The target is an XRE family transcriptional regulator from Bifidobacterium.

Target sequence: MGDQNQYDYRELAYDLHKAAGDLLEDLVALRKSRCMTQRQLAAGMNVSQSYVSQIENGETNLVSLLTDYALEVGARITYVVEPAEQRPKGSRDAFRQEGIADGNGR

Starting minibinder sequence: SSLKKKKLRHAKVLVNFGIFMAKKEGLRIPTKKEIKDFIKSVVSGPEPNQKKDRDKMMRIIKKPQ

Predicted starting complex, target first:
Amino acid sequence: MGDQNQYDYRELAYDLHKAAGDLLEDLVALRKSRCMTQRQLAAGMNVSQSYVSQIENGETNLVSLLTDYALEVGARITYVVEPAEQRPKGSRDAFRQEGIADGNGR
Amino acid sequence: SSLKKKKLRHAKVLVNFGIFMAKKEGLRIPTKKEIKDFIKSVVSGPEPNQKKDRDKMMRIIKKPQ
Repeated sequence: MGDQNQYDYRELAYDLHKAAGDLLEDLVALRKSRCMTQRQLAAGMNVSQSYVSQIENGETNLVSLLTDYALEVGARITYVVEPAEQRPKGSRDAFRQEGIADGNGR
Repeated sequence: SSLKKKKLRHAKVLVNFGIFMAKKEGLRIPTKKEIKDFIKSVVSGPEPNQKKDRDKMMRIIKKPQ
């Protein structure tokens, strides 16, 4: 727990919901970029299409339970979504060498 | 149109926040009509303001039954 005046409890709860909303927005964008419908995703998850819709709108207990945990711990959360075939950031910089690796001379 | 989508997502985050806070603090859970009216007011209103819109949601859940 930090300084008693470092954060507003309700503001932290909002920030946590904002972060969860951003996570869901990023996941939805990834689903759409793969041309995947909610129905196809639901089939893969073995759930109804309406349940997928509820997830994407933040209406399930998953977000509220995680937010409740983080709020009581006093944690701020930031989510990062990357396509699974994309390697972690650190491994990609190995090719960065001067003069040659910058193909953007184009 | 892109701004309208951003306002809609902002409004939905606020609704989920409001329902959460109502349950957390033992306040009034907004009705479906109140949620619909709140979303409409955010989407059709001026530019989004996180604090102002948050306070508006808090006022809704603090109303007496």

All structures here, and all verdicts on whether a swap strengthens, weakens or preserves binding, are computed rather than measured.

## Mutant 1: Two lysines and a glutamine

What do K12Q, Q50E and K62M do for the starting binder?

Result: The mutant comes out ahead in the prediction and becomes the current lead. K62M removes a positive charge near target R10, plausibly easing repulsion. Q12 gives up a hydrogen bond to target N57, while E50 rests against target Y14 as the glutamine did. No single swap can take the credit.

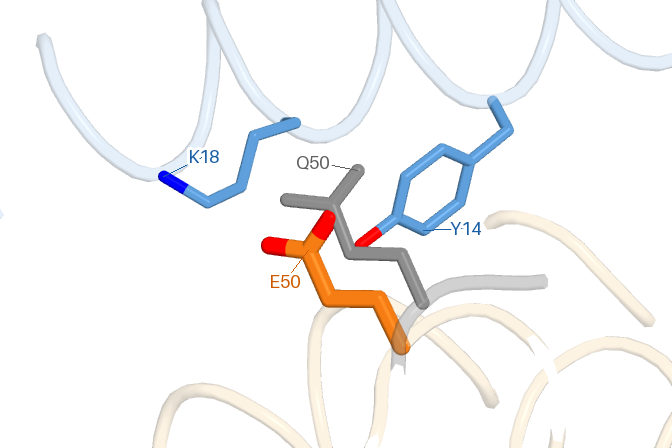
Q50E beside target Y14 and K18, with the old side chain gray, the new one orange and target residues blue. The close-ups each come from a single predicted structure, whose polar contacts are dashed; the discussion ignores those that don't recur across predictions.

## Mutant 2: Three ring side chains

How does the current lead take F20Y, E25H and M58Y?

Result: The combination is predicted to be harmful and is dropped. Y20 gains a hydrogen bond to target D68 but leaves target A13, and Y58 keeps the contact with target R10. H25 loses the salt bridge to that arginine, a likely cost.

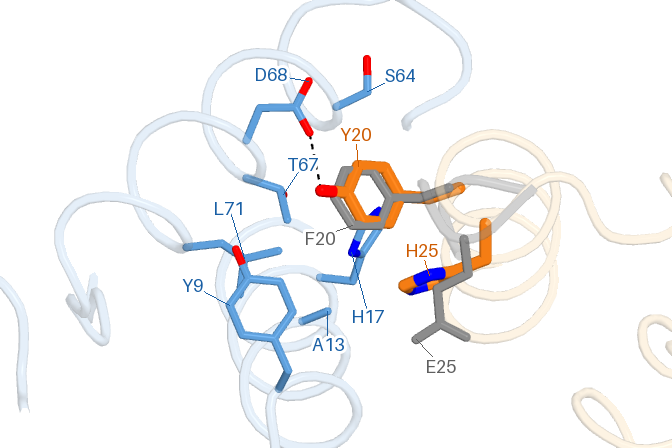
F20Y and E25H with target Y9, H17 and D68.

## Mutant 3: Position 58

Does M58F alone make a difference?

Result: It is predicted to be harmless but no real help, so M58 stays. Either side chain lies against target R10 from the binder's third helix. New contacts elsewhere, including a hydrogen bond from binder Q12 to target N57, bring no clear benefit.

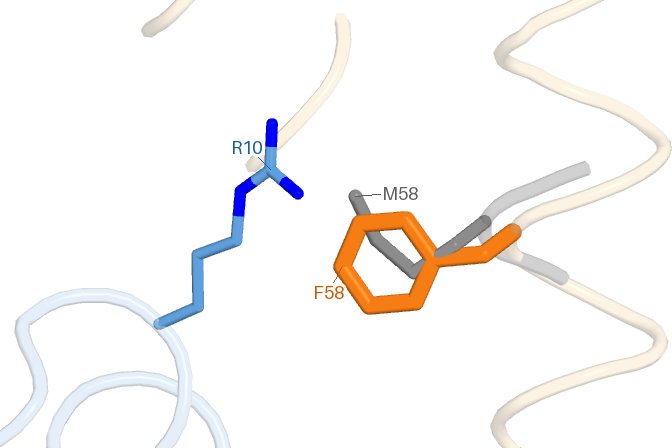
M58F next to target R10.

## Mutant 4: Along the first helix

What happens with R9K, F20L and E25R?

Result: This mutant comes out far behind in the prediction and cannot be placed reliably on the target. In the current lead, binder R9 touches target E25, and binder F20 fills a patch formed by target A13, H17, S64, T67, D68 and L71. Leucine may fill that patch poorly, and E25R would face target R10 with a like charge.

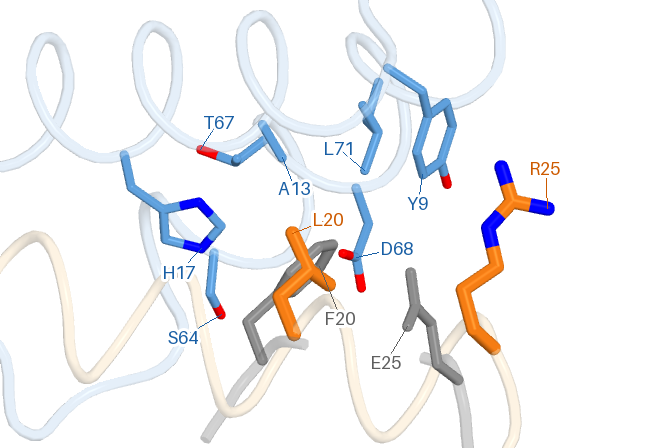
F20L and E25R with target Y9, H17, T67 and L71.

## Mutant 5: Positions 5, 13 and 25

How do K5Y, V13I and E25Q fare together?

Result: They come out behind in the prediction. Binder position 5 makes no lasting contact either way, and I13 adds target G21 to valine's contacts with target H17 and K18. Neutral Q25 loses the salt bridge to target R10, which may outweigh the gains.

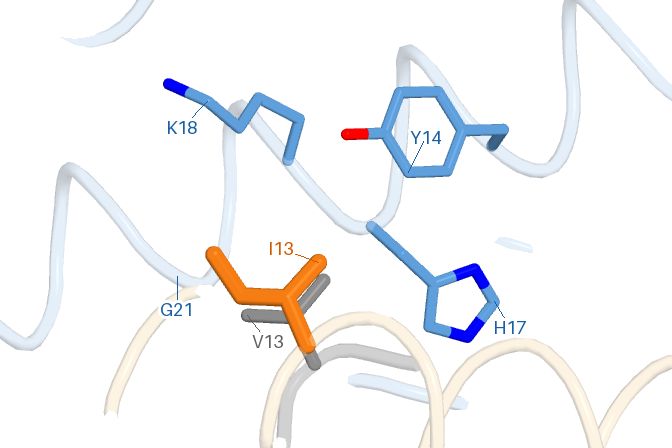
V13I among target Y14, H17, K18 and G21.

## Mutant 6: Hydrophobic side chains

What if the binder carries L14F, E25I and E50V?

Result: The set is predicted to be very harmful, leaving no trustworthy model of the complex. Binder L14 and E50 both touch target Y14 in the current lead, so these swaps may disturb the fit around that ring while also removing the charge that pairs with target R10.

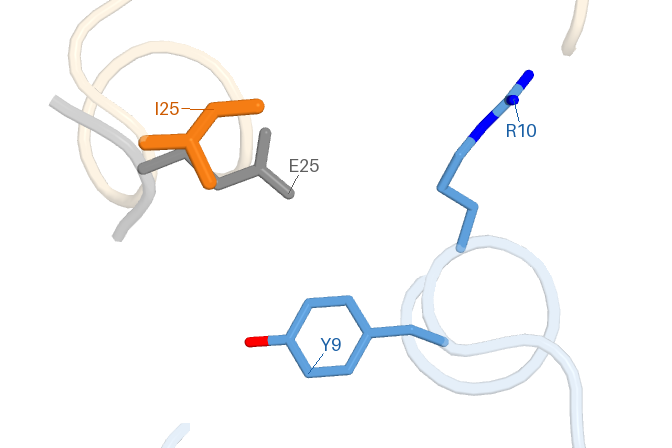
E25I near target Y9 and R10.

## Mutant 7: Positions 9, 13 and 58

Where do R9M, V13A and M58F leave the design?

Result: It lands far behind in the prediction, with its placement uncertain. M58F was tolerated alone, so suspicion falls on the other swaps. Methionine removes a positive charge beside target E25, and alanine offers less surface to target H17 and K18.

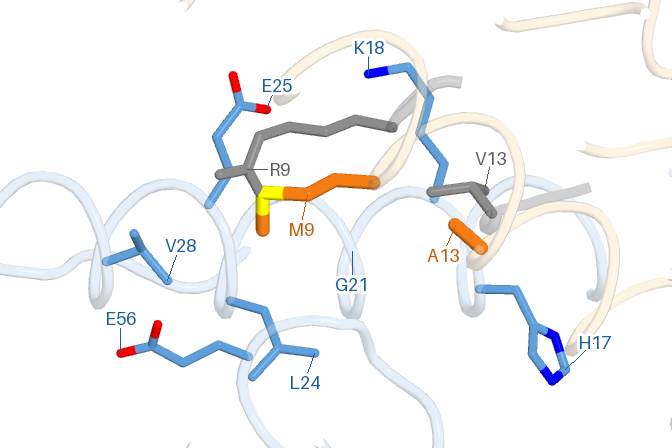
R9M and V13A with target H17, K18 and E25.

## Mutant 8: A longer amide

Does the extra carbon of N16Q matter?

Result: The mutant comes out about level in the prediction, and N16 is kept. Asparagine hydrogen-bonds to the backbone of target N57 and G58, whereas glutamine holds only N57. Elsewhere, binder E50 picks up target K18 and binder F20 lets go of target S64.

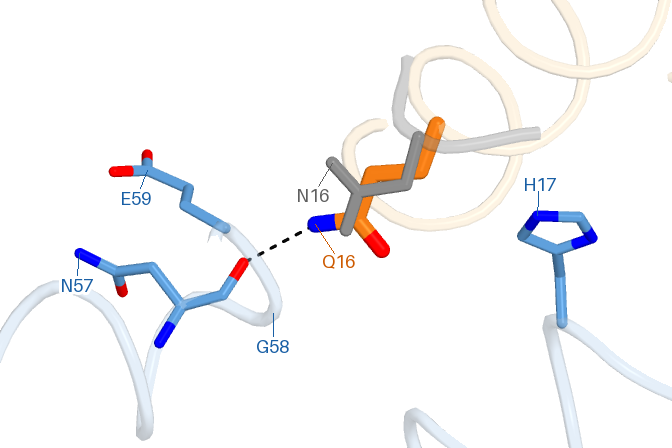
N16Q beside target N57, G58 and E59.

## Mutant 9: Positions 13 and 50

What comes of pairing V13L with E50R?

Result: The pair is predicted to be harmful. That is despite L13 reaching target Y14, R50 forming salt bridges with target E11 and D15, and binder R54 also pairing with that glutamate. Binder F20 loses target A13, but the contacts offer no clear explanation.

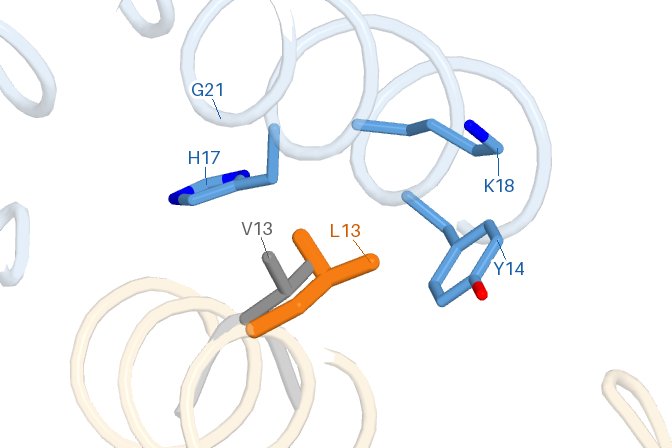
V13L among target Y14, H17 and K18.

## Mutant 10: Histidine and tryptophan

How does the interface respond to F20H and E25W?

Result: The prediction puts this mutant far behind. H20 hydrogen-bonds to target H17 but loses the hydrophobic target residues A13 and L71. W25 leans on target Y9 and R10 without a salt bridge. The new contacts appear to be poor substitutes for the old.

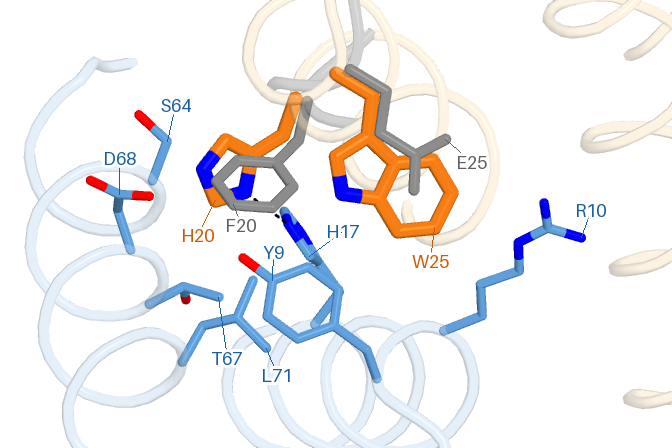
F20H and E25W with target Y9, R10, H17 and D68.

## Mutant 11: Neutral polar side chains

What is the effect of V13S, M21N and E50Q?

Result: These swaps are predicted to be very harmful, and no dependable binding arrangement emerges. In the current lead, V13 meets target H17 and K18, M21 meets target R10, and E50 meets target Y14. Lysine and arginine have greasy stems, which serine and asparagine may cover less well.

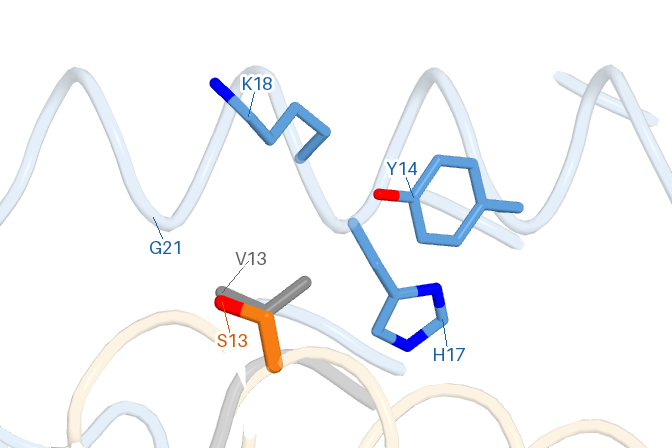
V13S, laid onto the earlier design's pose, near target H17 and K18.

## Mutant 12: Positions 20, 50 and 58

What about F20M, E50Y and M58F?

Result: The trio comes out behind in the prediction. Y50 and F58 retain their partners, target Y14 and R10. M20, however, loses target A13, S64 and L71, suggesting that a flexible chain covers this patch less well than a ring. Binder N16 also loses its hydrogen bond to target N57.

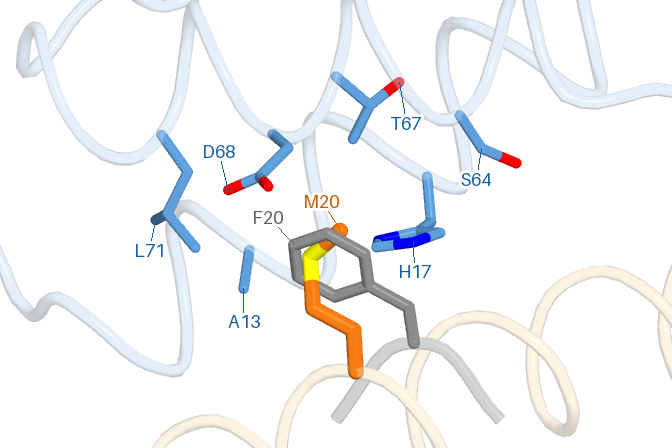
F20M against target A13, H17, S64 and L71.

## Mutant 13: Positions 9 and 17

How do R9K and F17W compare with the current lead?

Result: Together they are predicted to be helpful, and both are carried forward. W17 keeps phenylalanine's contacts with target A13, Y14 and H17 and extends to target R10, hydrogen-bonding to its backbone. Tryptophan's ring NH allows a bond that phenylalanine cannot make.

K9 forms a salt bridge with target E25, which the arginine only touched in the previous lead. Binder E50 also gains a hydrogen bond to target Y14. Either swap, or both, could account for the gain.

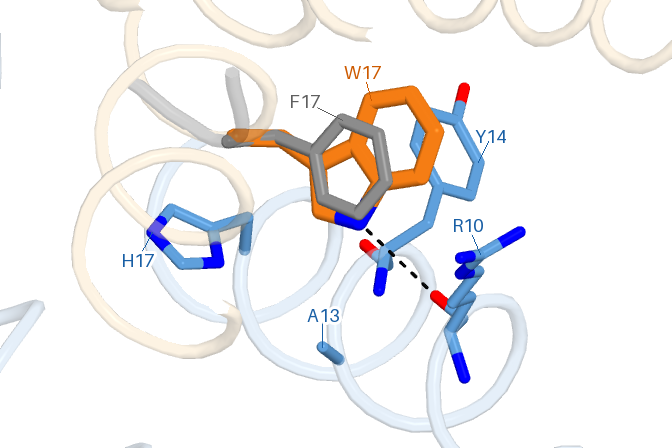
F17W with target R10, A13, Y14 and H17.

## Mutant 14: Positions 17, 21 and 62

What follows from W17L, M21Q and M62Y?

Result: The mutant falls far behind in the prediction, and its new contacts cannot be read with confidence. All three original residues touch target R10, though M62 only grazes it. Leucine lacks tryptophan's broad face and hydrogen-bond donor, a plausible part of the loss.

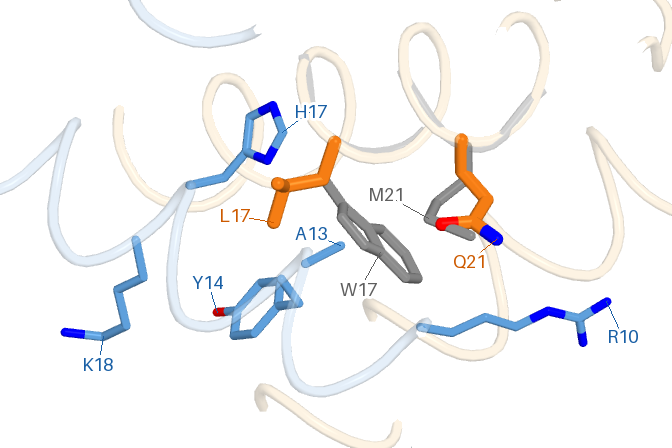
W17L and M21Q, laid onto the earlier design's pose, near target R10, Y14 and H17.

## Mutant 15: Positions 12, 17 and 50

How do Q12H, W17F and E50L play out?

Result: They are predicted to be very harmful. H12, like the glutamine, only brushes target N57. F17 loses both the packing and the hydrogen bond with target R10, while L50 loses target K18 and the hydrogen bond to target Y14. Much of what appeared in mutant 13 is undone, which may explain the drop.

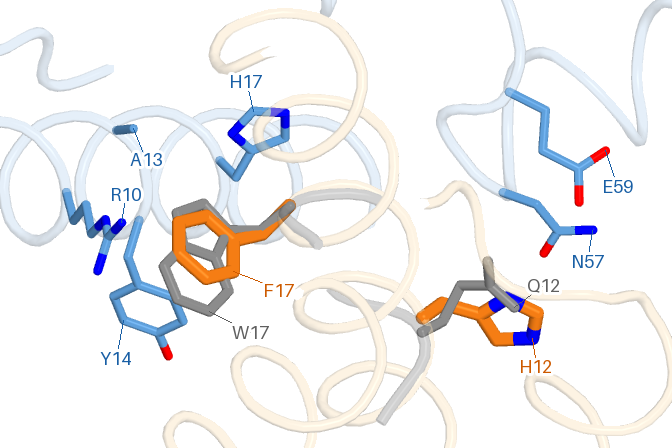
W17F and Q12H with target R10, Y14 and N57.

## Mutant 16: One hydroxyl

What does F20Y do by itself?

Result: It comes out ahead in the prediction and joins the current lead. The ring still lies against target A13, H17, S64, T67 and L71, and its hydroxyl hydrogen-bonds to target D68. Mutant 2 included this same swap, so that setback probably came from its companions or the different background.

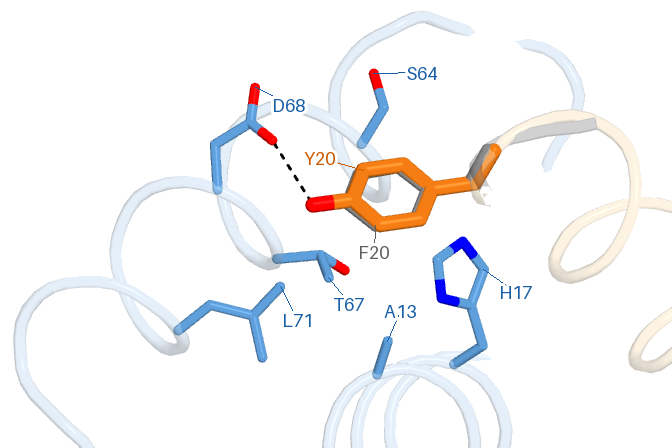
F20Y among target A13, H17, D68 and L71.

## Mutant 17: Positions 9 and 16

What changes with K9R and N16H?

Result: The pair is predicted to be harmful and is left out. H16 preserves the backbone hydrogen bonds to target N57 and G58. R9 keeps the salt bridge with target E25 and reaches target G21 and E56, but gives up lysine's salt bridge with target D22. That loss or histidine's bulk could be responsible.

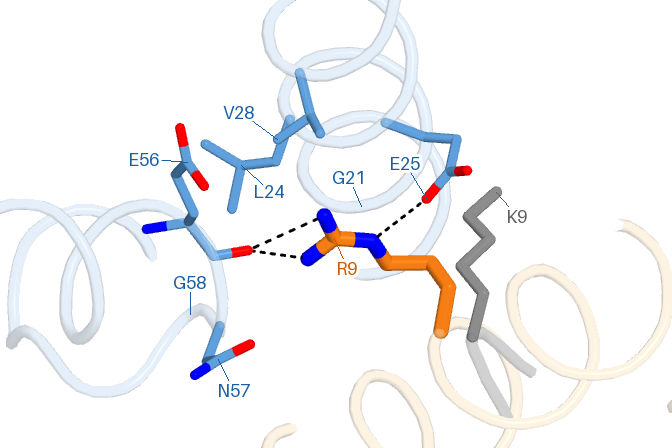
K9R near target G21, E25 and E56.

## What this target wants

The best design overall is mutant 16, which comes out far ahead of the start in the prediction and has a confidently modelled interface. It carries R9K, K12Q, F17W, F20Y, Q50E and K62M.

Final sequence: SSLKKKKLKHAQVLVNWGIYMAKKEGLRIPTKKEIKDFIKSVVSGPEPNEKKDRDKMMRIIMKPQ

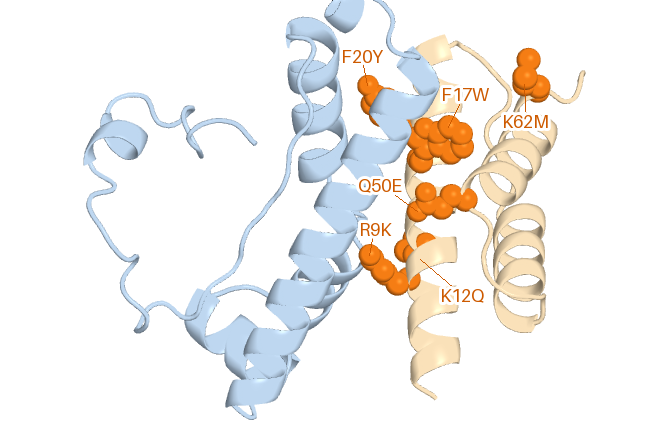
The final complex, with the target pale blue, the binder pale orange and side chains that differ from the start as orange spheres.

The predictions favor two aromatic residues on the binder's first helix that both pack and hydrogen-bond: W17 at target R10, A13, Y14 and H17, and Y20 beside target D68. Around them, hydrophobic binder V13, L14, M21 and M58 cover the target helix running from Y9 to K18.

The favored polar residues match their neighbors. Binder K9 pairs with target D22 and E25, binder K24 with target D68, and binder E25 with target R10. Binder E50 hydrogen-bonds to target Y14, and an amide at binder position 16 holds the target backbone at N57.

The predictions argue against smaller side chains at binder positions 17 and 20, small or polar ones at 13, and perhaps positive charge near target R10. Every mutant replacing binder E25 also falls behind. These warnings all come from combined swaps, so each is an inference about the individual position.